# Substitutions in an antibody Fv against Shewanella hanedai lysozyme

The target was lysozyme from Shewanella hanedai: MLIKHEGMVLKSYRCTAGKNTIGVGRNLDDAGISQEEALLLLANDIERLELRLTCRLPWIVKLPEPQQLVLLNMAFNLGVGGLLKFKNMLTALERQDIRSTQHEMLNSRWARQVGYRCDDLVKLVANKE

The starting Fv, with heavy (HC) and light (LC) chains each numbered sequentially: VH: QVQLVQSGAEVKKPGASVKVSCKASGYTFDDFIISWVRQAPGQGIEWMGWIRPVNDNTNYAQKVQGRVTMTTDRSTSTAYMDLRSLRSDDTAVYYCARHPNLLYASGGDKYNMDVWGQGTTVTVSS VL: DVVMTQSPLSLPVTLGQPASISCRSSQSLEYLFYINMLNWFQQRPGQSPRRLIYKGSNRASGVPDRFSGSGSGTDFTLKISRVEAEDVGFYYCMQRNLSTRTFGGGTKVEIK

Predicted starting complex, target first:
């Protein structure tokens, strides 16, 4: 009944009262989202990202889990398309050349933009366990 | 149908070794980690370590480090756990269980031991 | 190493009544995007363990909805809303991180 009256809108819009609104009449300006809802959105976004990443880079499913997490984190930040531009890093990682992988990560515009995030991921990518 | 089938019960004396096998079927062996756990009589579950079949990487629990060797035979889809210098407190039921990788969710949950072997009783007594 | 502490060790319950089992970890079970790396297992008498809950609150396939998991960080709870005779056995929490797995000490659920 509420969906019939309010509709379901999957992108934000301004309602007649000028408020940012989404979904089934959710007023984002006043109500926002709950922590539980934010974690649900994150879980869904990660699942979609996992699917796209394994489709484009099927060899990564055989990597140690720390290296899989590095790629997920980078793709979450950059998008899958942005990650795919790291051709030298991905080639080095596929052959398990960790020093070259770390070098390519550190010698990027992305590294200069994200600071600590890149340093943390450079440490994590060396963890083969 | 996904299965882990373990070797039969063993009776050993202190100081001996035991090698338990875990034969996998119904899935791509290389895609999953194999963990070994044990359960002493009337006790809880103790994790012993894991092995990644695709590259033979292992990680052993500190309590058994130095006495355990985990291996695989990828041609037969079989994992092995070899425990040496047996003591009476190694008497337990030993289980293998598989874990999916984080990025490989084909056919199952990716974060837990979704399939377990039937268990292998190892008795160490003089 | 991560230490997992379960309570109670023994939980006698009347049929049809709720049951609650607590699990506490010595450090937060959070890793990058993957928060609540906590699992729950059931071991019926004479059987291998079987999974119930993964990532703190997600029911595994085929698990009845009377089982629910909650909690985050270091404190986690497994609840059975209405205990049935088939729920007798041991329950274990387990943490999983990138290197290790650690089980709690277990909780025996029995009908009083």
């Amino acid at each position: 009944m509420l969906i019939k009256h309010e509709g379901m809108v999957l992108k934000s819009y301004r309602c007649t009262a000028g408020k940012n609104t989404i979904g089934v009449g959710r007023n984002l300006d006043d109500a926002g989202i709950s922590q539980e809802e934010a974690l649900l959105l994150l879980a869904n976004d990660i699942e979609r990202l996992e699917l796209r990443l394994t489709c484009r880079l099927p060899w990564i499913v055989k990597l140690p889990e720390p290296q899989q997490l590095v790629l997920l984190n980078m793709a979450f930040n950059l998008g899958v398309g942005g990650l795919l531009k790291f051709k030298n890093m991905l080639t080095a990682l596929e052959r398990q050349d960790i020093r070259s992988t770390q070098h390519e990560m550190l010698n990027s515009r992305w590294a200069r933009q994200v600071g600590y995030r890149c340093d943390d991921l450079v440490k994590l990518v060396a963890n083969k366990e | 149908q996904v299965q882990l089938v373990q070797s039969g019960a063993e009776v050993k004396k202190p100081g001996a070794s035991v090698k338990v096998s875990c034969k996998a079927s119904g899935y791509t062996f290389d895609d999953f980690i194999i963990s070994w756990v044990r359960q002493a009589p009337g006790q809880g579950i103790e994790w012993m370590g894991w092995i990644r079949p695709v590259n033979d990487n292992t990680n052993y629990a500190q309590k058994v480090q130095g006495r355990v060797t985990m291996t695989t035979d990828r041609s037969t889809s079989t994992a092995y756990m070899d425990l040496r210098s047996l003591r009476s407190d190694d008497t337990a039921v030993y289980y293998c269980a598989r874990h999916p990788n984080l990025l490989y969710a084909s056919g199952g949950d990716k974060y837990n031991m979704d399939v377990w072997g039937q268990g292998t009783t190892v008795t160490v007594s003089s | 190493d991560v230490v997992m502490t379960q309570s109670p060790l023994s939980l006698p319950v009347t049929l049809g009544q709720p049951a609650s089992i607590s699990c506490r970890s010595s450090q937060s079970l959070e890793y990058l995007f993957y928060i609540n790396m906590l699992n729950w297992f059931q071991q019926r008498p004479g059987q291998s363990p079987r999974r119930l809950i993964y990532k703190g609150s997600n029911r595994a396939s085929g698990v009845p909805d009377r089982f629910s998991g909650s909690g985050s960080g270091t404190d986690f709870t497994l609840k059975i809303s209405r205990v049935e005779a088939e729920d007798v056995g041991f329950y274990y929490c387990m943490q999983r991180n990138l290197s290790t797995r650690t089980f709690g000490g277990g909780t025996k659920v029995e009908i009083k």

All structures and binding outcomes here were computed, not measured.

## HC I33F

Applied to the starting Fv, HC I33F was predicted to benefit binding. The isoleucine in CDR-H1 had no stable target contact, whereas phenylalanine rested against target E65, probably thanks to its longer reach. HC R52 also gained a hydrogen bond to the backbone of target L63. This mutant became the template for further substitutions.

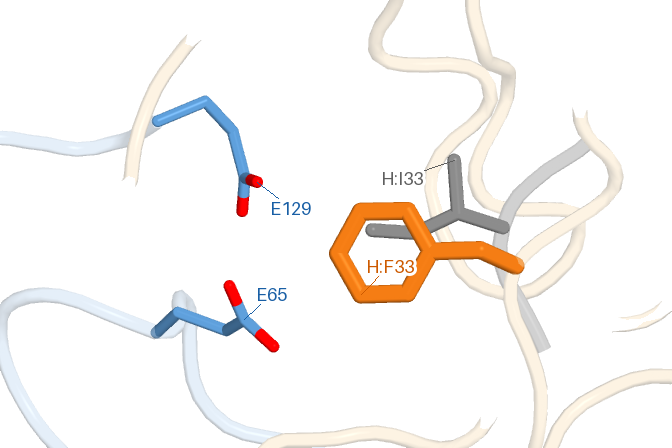
HC I33F with target E65 and E129, showing the old side chain in gray, the new one in orange and target residues in blue. Throughout, dashed lines are the polar contacts of just the one model drawn; the text follows the consensus of the predictions, so the two can differ.

## HC F33L and LC N58D

HC F33L with LC N58D weakened predicted affinity. Leucine gave up the ring's contact with target E65 and only grazed target E129, and the new HC R52 hydrogen bond disappeared. LC position 58, in CDR-L2, engaged the target in neither form, making the lost ring the likelier cause. The template was kept.

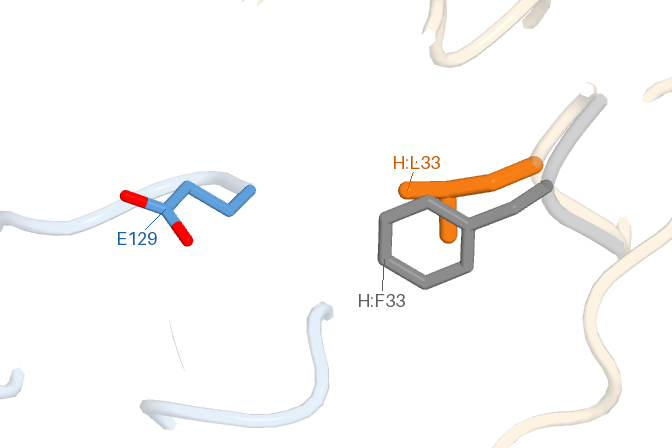
HC F33L near target E129, with the old binder overlaid on the new pose.

## HC P100G and LC Y31F

Following HC P100G and LC Y31F, the target was expected to be bound far worse than by the template. Glycine in CDR-H3 lost proline's faint contact with target E65, while the CDR-L1 ring went from brushing target L69 to leaning on target L124. The pose shifted, and HC F33 left target E65. Proline may have braced the loop, but its role was not isolated. Both substitutions were dropped.

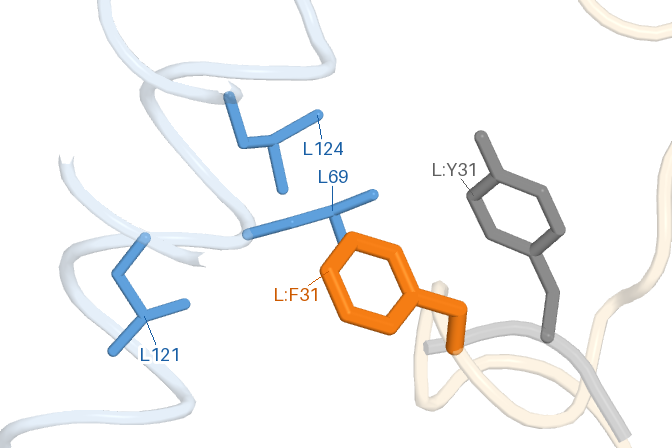
LC Y31F with target L69, L121 and L124.

## HC V54Y and HC K110R

With HC V54Y and HC K110R, the Fv was predicted to bind more tightly. In CDR-H2, valine had scarcely reached target K62, but tyrosine lay against it, as aromatic rings often do along lysine's hydrocarbon stem. HC position 110, in CDR-H3, held no steady contact before or after.

HC R52 gained a contact with target E129, HC N55 hydrogen-bonded to that glutamate, and HC N101 bonded to the backbone of target L63, although HC F33 left target E65. The contacts pointed toward the tyrosine without proving it responsible. This mutant became the template.

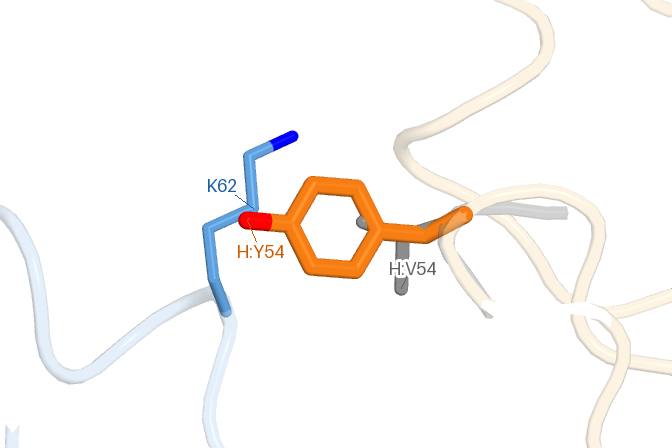
HC V54Y beside target K62.

## LC Y31G and LC R96I

Applied together, LC Y31G and LC R96I were predicted to be detrimental. Glycine removed the ring covering target L69, and isoleucine in CDR-L3 could not replace arginine's salt bridge to target E65. New contacts elsewhere, including HC L102 with target L72, apparently did not compensate. The template stood.

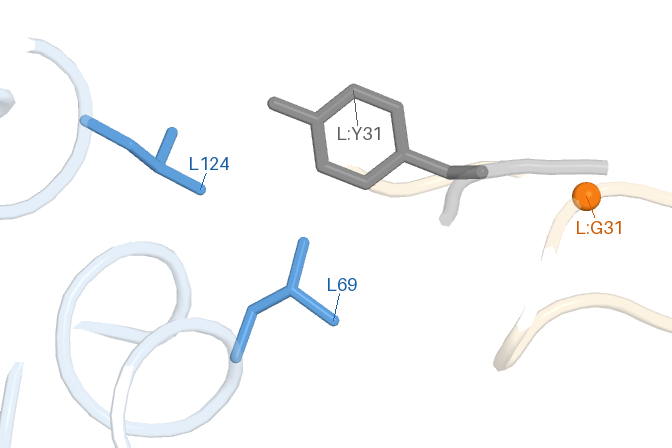
LC Y31G with target L69 and L124.

## HC H99R

HC H99R lowered computed affinity and was discarded. Unlike the histidine, which had no stable target contact, this CDR-H3 arginine formed a salt bridge with target E65. However, HC N101 lost its contacts with target L63 and E65, and HC N55 its hydrogen bond to target E129. The new charge pair may have displaced more than it contributed.

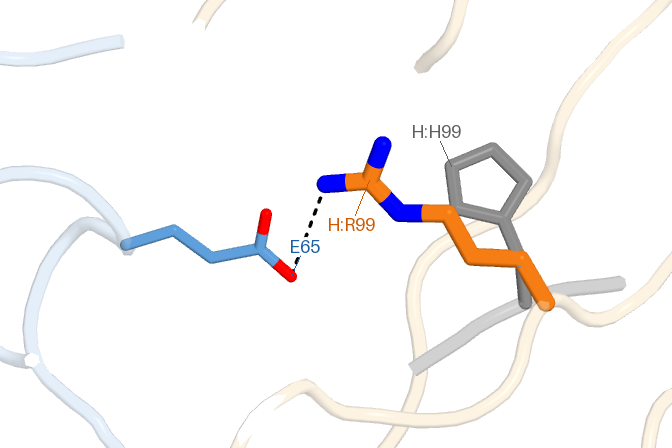
HC H99R beside target E65.

## HC Y104G

After HC Y104G, the target was predicted to be bound less well than by the template, which was retained. Neither residue made a lasting target contact, yet HC N55 and N57 let go of target E129, and HC N101 of target Q68. Glycine may have loosened CDR-H3, with effects spreading beyond the loop.

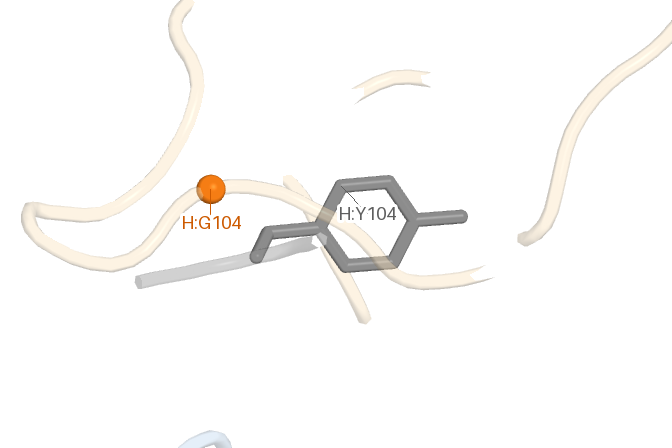
HC Y104G, with no target residue close enough to draw.

## LC Y31F

With LC Y31F alone, the Fv was expected to bind less tightly. Both rings sat against target L69, so local contacts did not explain the result. Farther away, HC N55 and N57 lost target E129, although LC K55 gained a salt bridge to target E50. The hydroxyl perhaps helped position the Fv, and tyrosine stayed.

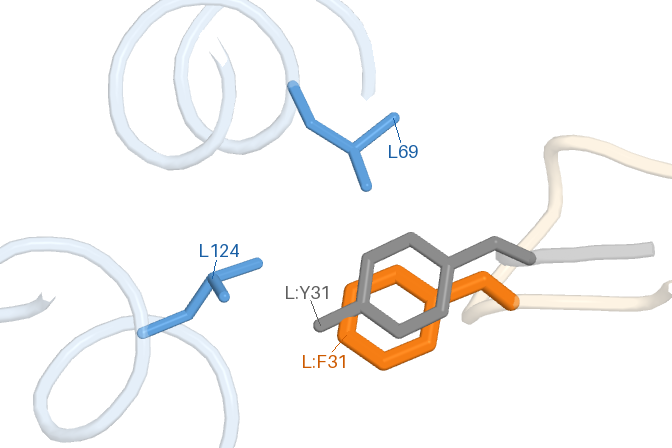
LC Y31F with target L69 and L124.

## HC W50Y

Applied to the template, HC W50Y was predicted to be highly detrimental. Tryptophan in CDR-H2 had pressed against target E129. Tyrosine hydrogen-bonded to it instead, while HC N55 and N57 lost their hold on it. The broad indole surface seemed to support this patch better than a hydroxyl could, and the mutant was set aside.

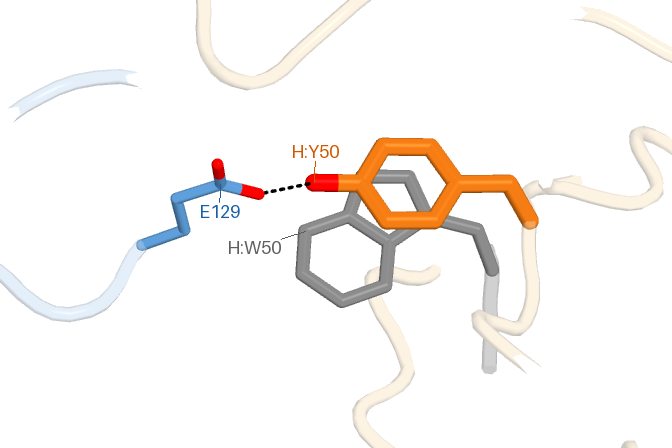
HC W50Y beside target E129.

## LC L32F and LC Y34G

LC L32F with LC Y34G left predicted affinity about as it was. Glycine erased the tyrosine's contacts with target I46, E50, L69 and L72, including its hydrogen bond to E50. Meanwhile, LC position 32 moved from target L69 to I46, L72, N73 and F76, partly taking over from LC F33. This CDR-L1 rearrangement may have offset the loss, but the template did not change.

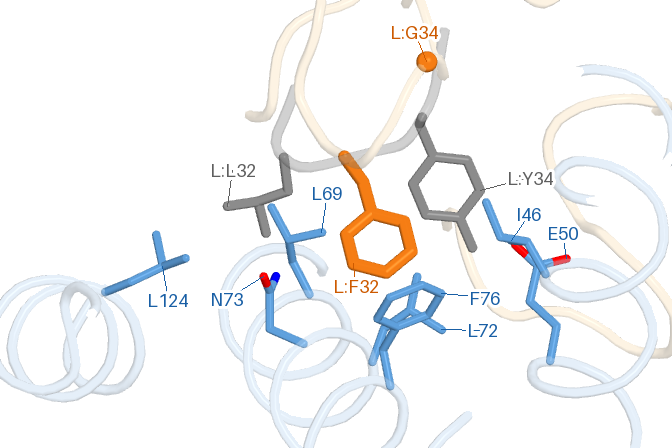
LC L32F and LC Y34G with target I46, E50, L69, L72, N73, F76 and L124.

## HC F33M and HC S106N

Following HC F33M and HC S106N, modelled binding was worse than the template's. The phenylalanine had been resting on target E129, whereas methionine only skimmed target E65. Asparagine in CDR-H3 lost serine's contact with target L51, and HC R52 and N55 also disengaged from target E129. Either substitution could have been responsible, and neither was kept.

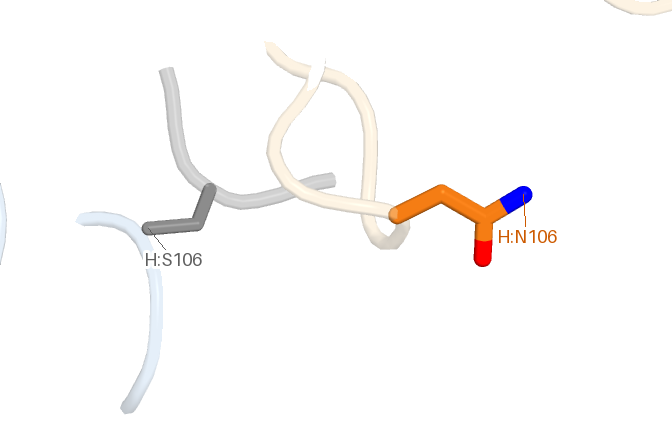
HC S106N, with the old binder overlaid on the new pose and no target residue near enough to draw.

## HC H99R and LC L32F

Carrying HC H99R and LC L32F, the Fv was predicted to bind far less tightly. Arginine again paired with target E65 as HC N101 lost contacts, while phenylalanine traded leucine's contact with target L69 for L121 and L124. The drop exceeded that for HC H99R alone, suggesting that the ring added to the harm in this setting. The template remained.

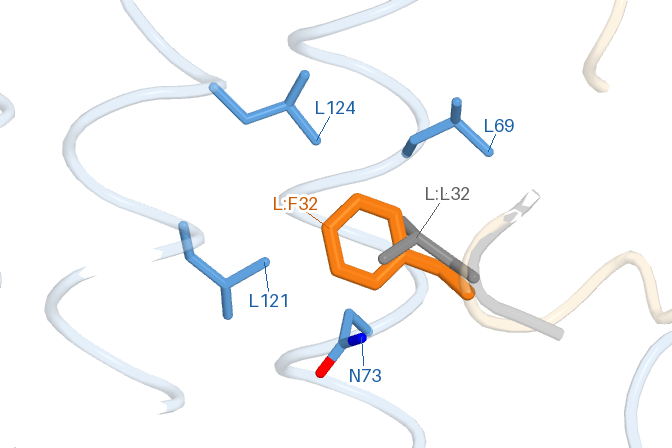
LC L32F with target L69, N73, L121 and L124.

## HC D30T and LC L32F

Applied as a pair, HC D30T and LC L32F were predicted to be beneficial. HC position 30, in CDR-H1, only brushed target K62 in either form. This time phenylalanine kept target L69 and added L124, a hydrophobic patch suited to a ring.

In CDR-H3, HC Y104 met target V61, and HC L102 and A105 gained backbone hydrogen bonds to target Q68 and T54, respectively, though HC L103 left target L72. Given its mixed history, LC L32F could not take sole credit. This mutant became the template.

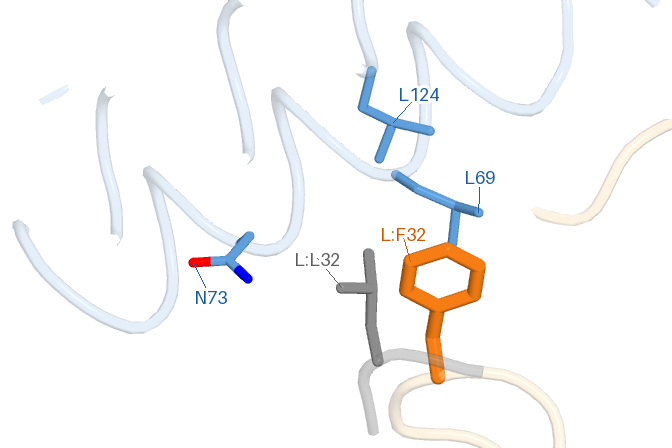
LC L32F with target L69, N73 and L124.

## HC A105F and LC R96S

HC A105F with LC R96S sharply weakened predicted affinity and was rejected. Alanine's backbone had bonded to target T54, and arginine had formed a salt bridge with target E65. The mutant could not be placed reliably, so crowding by the ring and loss of the charge pair remained only possible explanations.

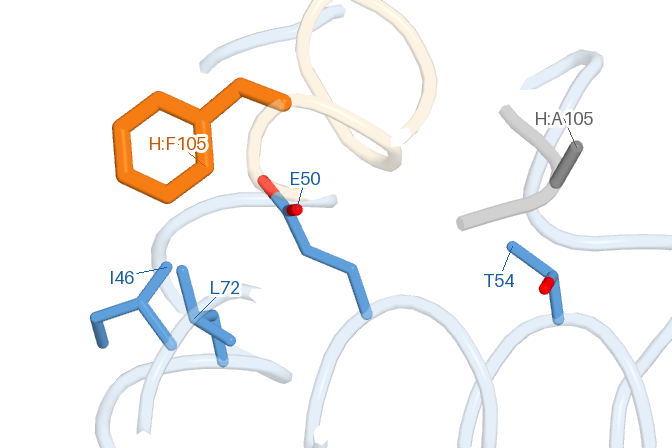
HC A105F with target I46, E50, T54 and L72, with the mutant overlaid on the template's pose.

## HC Y104G and LC Y31F

After HC Y104G and LC Y31F, the target was expected to be bound worse than by the template. HC position 104 lost target V61, LC position 31 lost target E65 and L69, and the backbone hydrogen bonds of HC L102 and A105 vanished. Each substitution had been unfavorable alone, so both plausibly contributed. Neither was adopted.

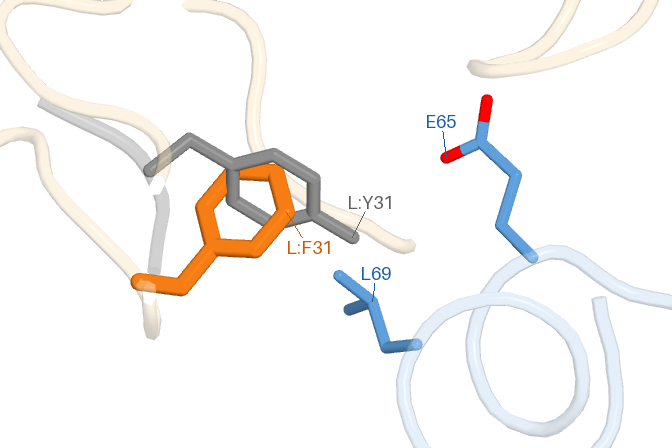
LC Y31F with target E65 and L69.

## HC D30T, I33F, V54Y and K110R with LC L32F

The best design combined these substitutions and was predicted to bind far better than the starting Fv, with moderate confidence in its modelled interface.

Its sequence was: VH: QVQLVQSGAEVKKPGASVKVSCKASGYTFTDFFISWVRQAPGQGIEWMGWIRPYNDNTNYAQKVQGRVTMTTDRSTSTAYMDLRSLRSDDTAVYYCARHPNLLYASGGDRYNMDVWGQGTTVTVSS VL: DVVMTQSPLSLPVTLGQPASISCRSSQSLEYFFYINMLNWFQQRPGQSPRRLIYKGSNRASGVPDRFSGSGSGTDFTLKISRVEAEDVGFYYCMQRNLSTRTFGGGTKVEIK

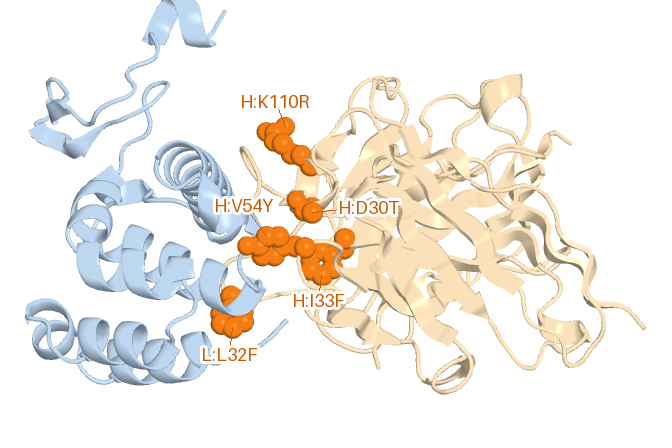
The whole final complex, with the target pale blue, the binder pale orange and substituted side chains as orange spheres.

## What the predictions favored

Around target K62 and E129, the predictions favored large aromatics supported by polar partners: HC W50 and Y54 alongside HC D31, R52 and N55. At HC position 33, phenylalanine fared best of the residues tried.

The hydrophobic surface of target I46, L69, L72 and L124 suited the rings of LC Y31, F32, F33 and Y34, although the value of LC F32 depended on its partner substitution. Acidic target E65 and E47 paired with LC R96 and HC R110 in the final model. HC N101 through S106 supplied hydrogen bonds and close packing, with leucines against target E50, I60, E65 and Q68 and small residues at target L51 and T54.

The predictions argued against HC W50Y, HC H99R, HC Y104G and LC Y31F individually, and, less conclusively, against replacing HC P100, HC A105 or LC R96. A new salt bridge or hydrogen bond was not enough when the contacts around it gave way.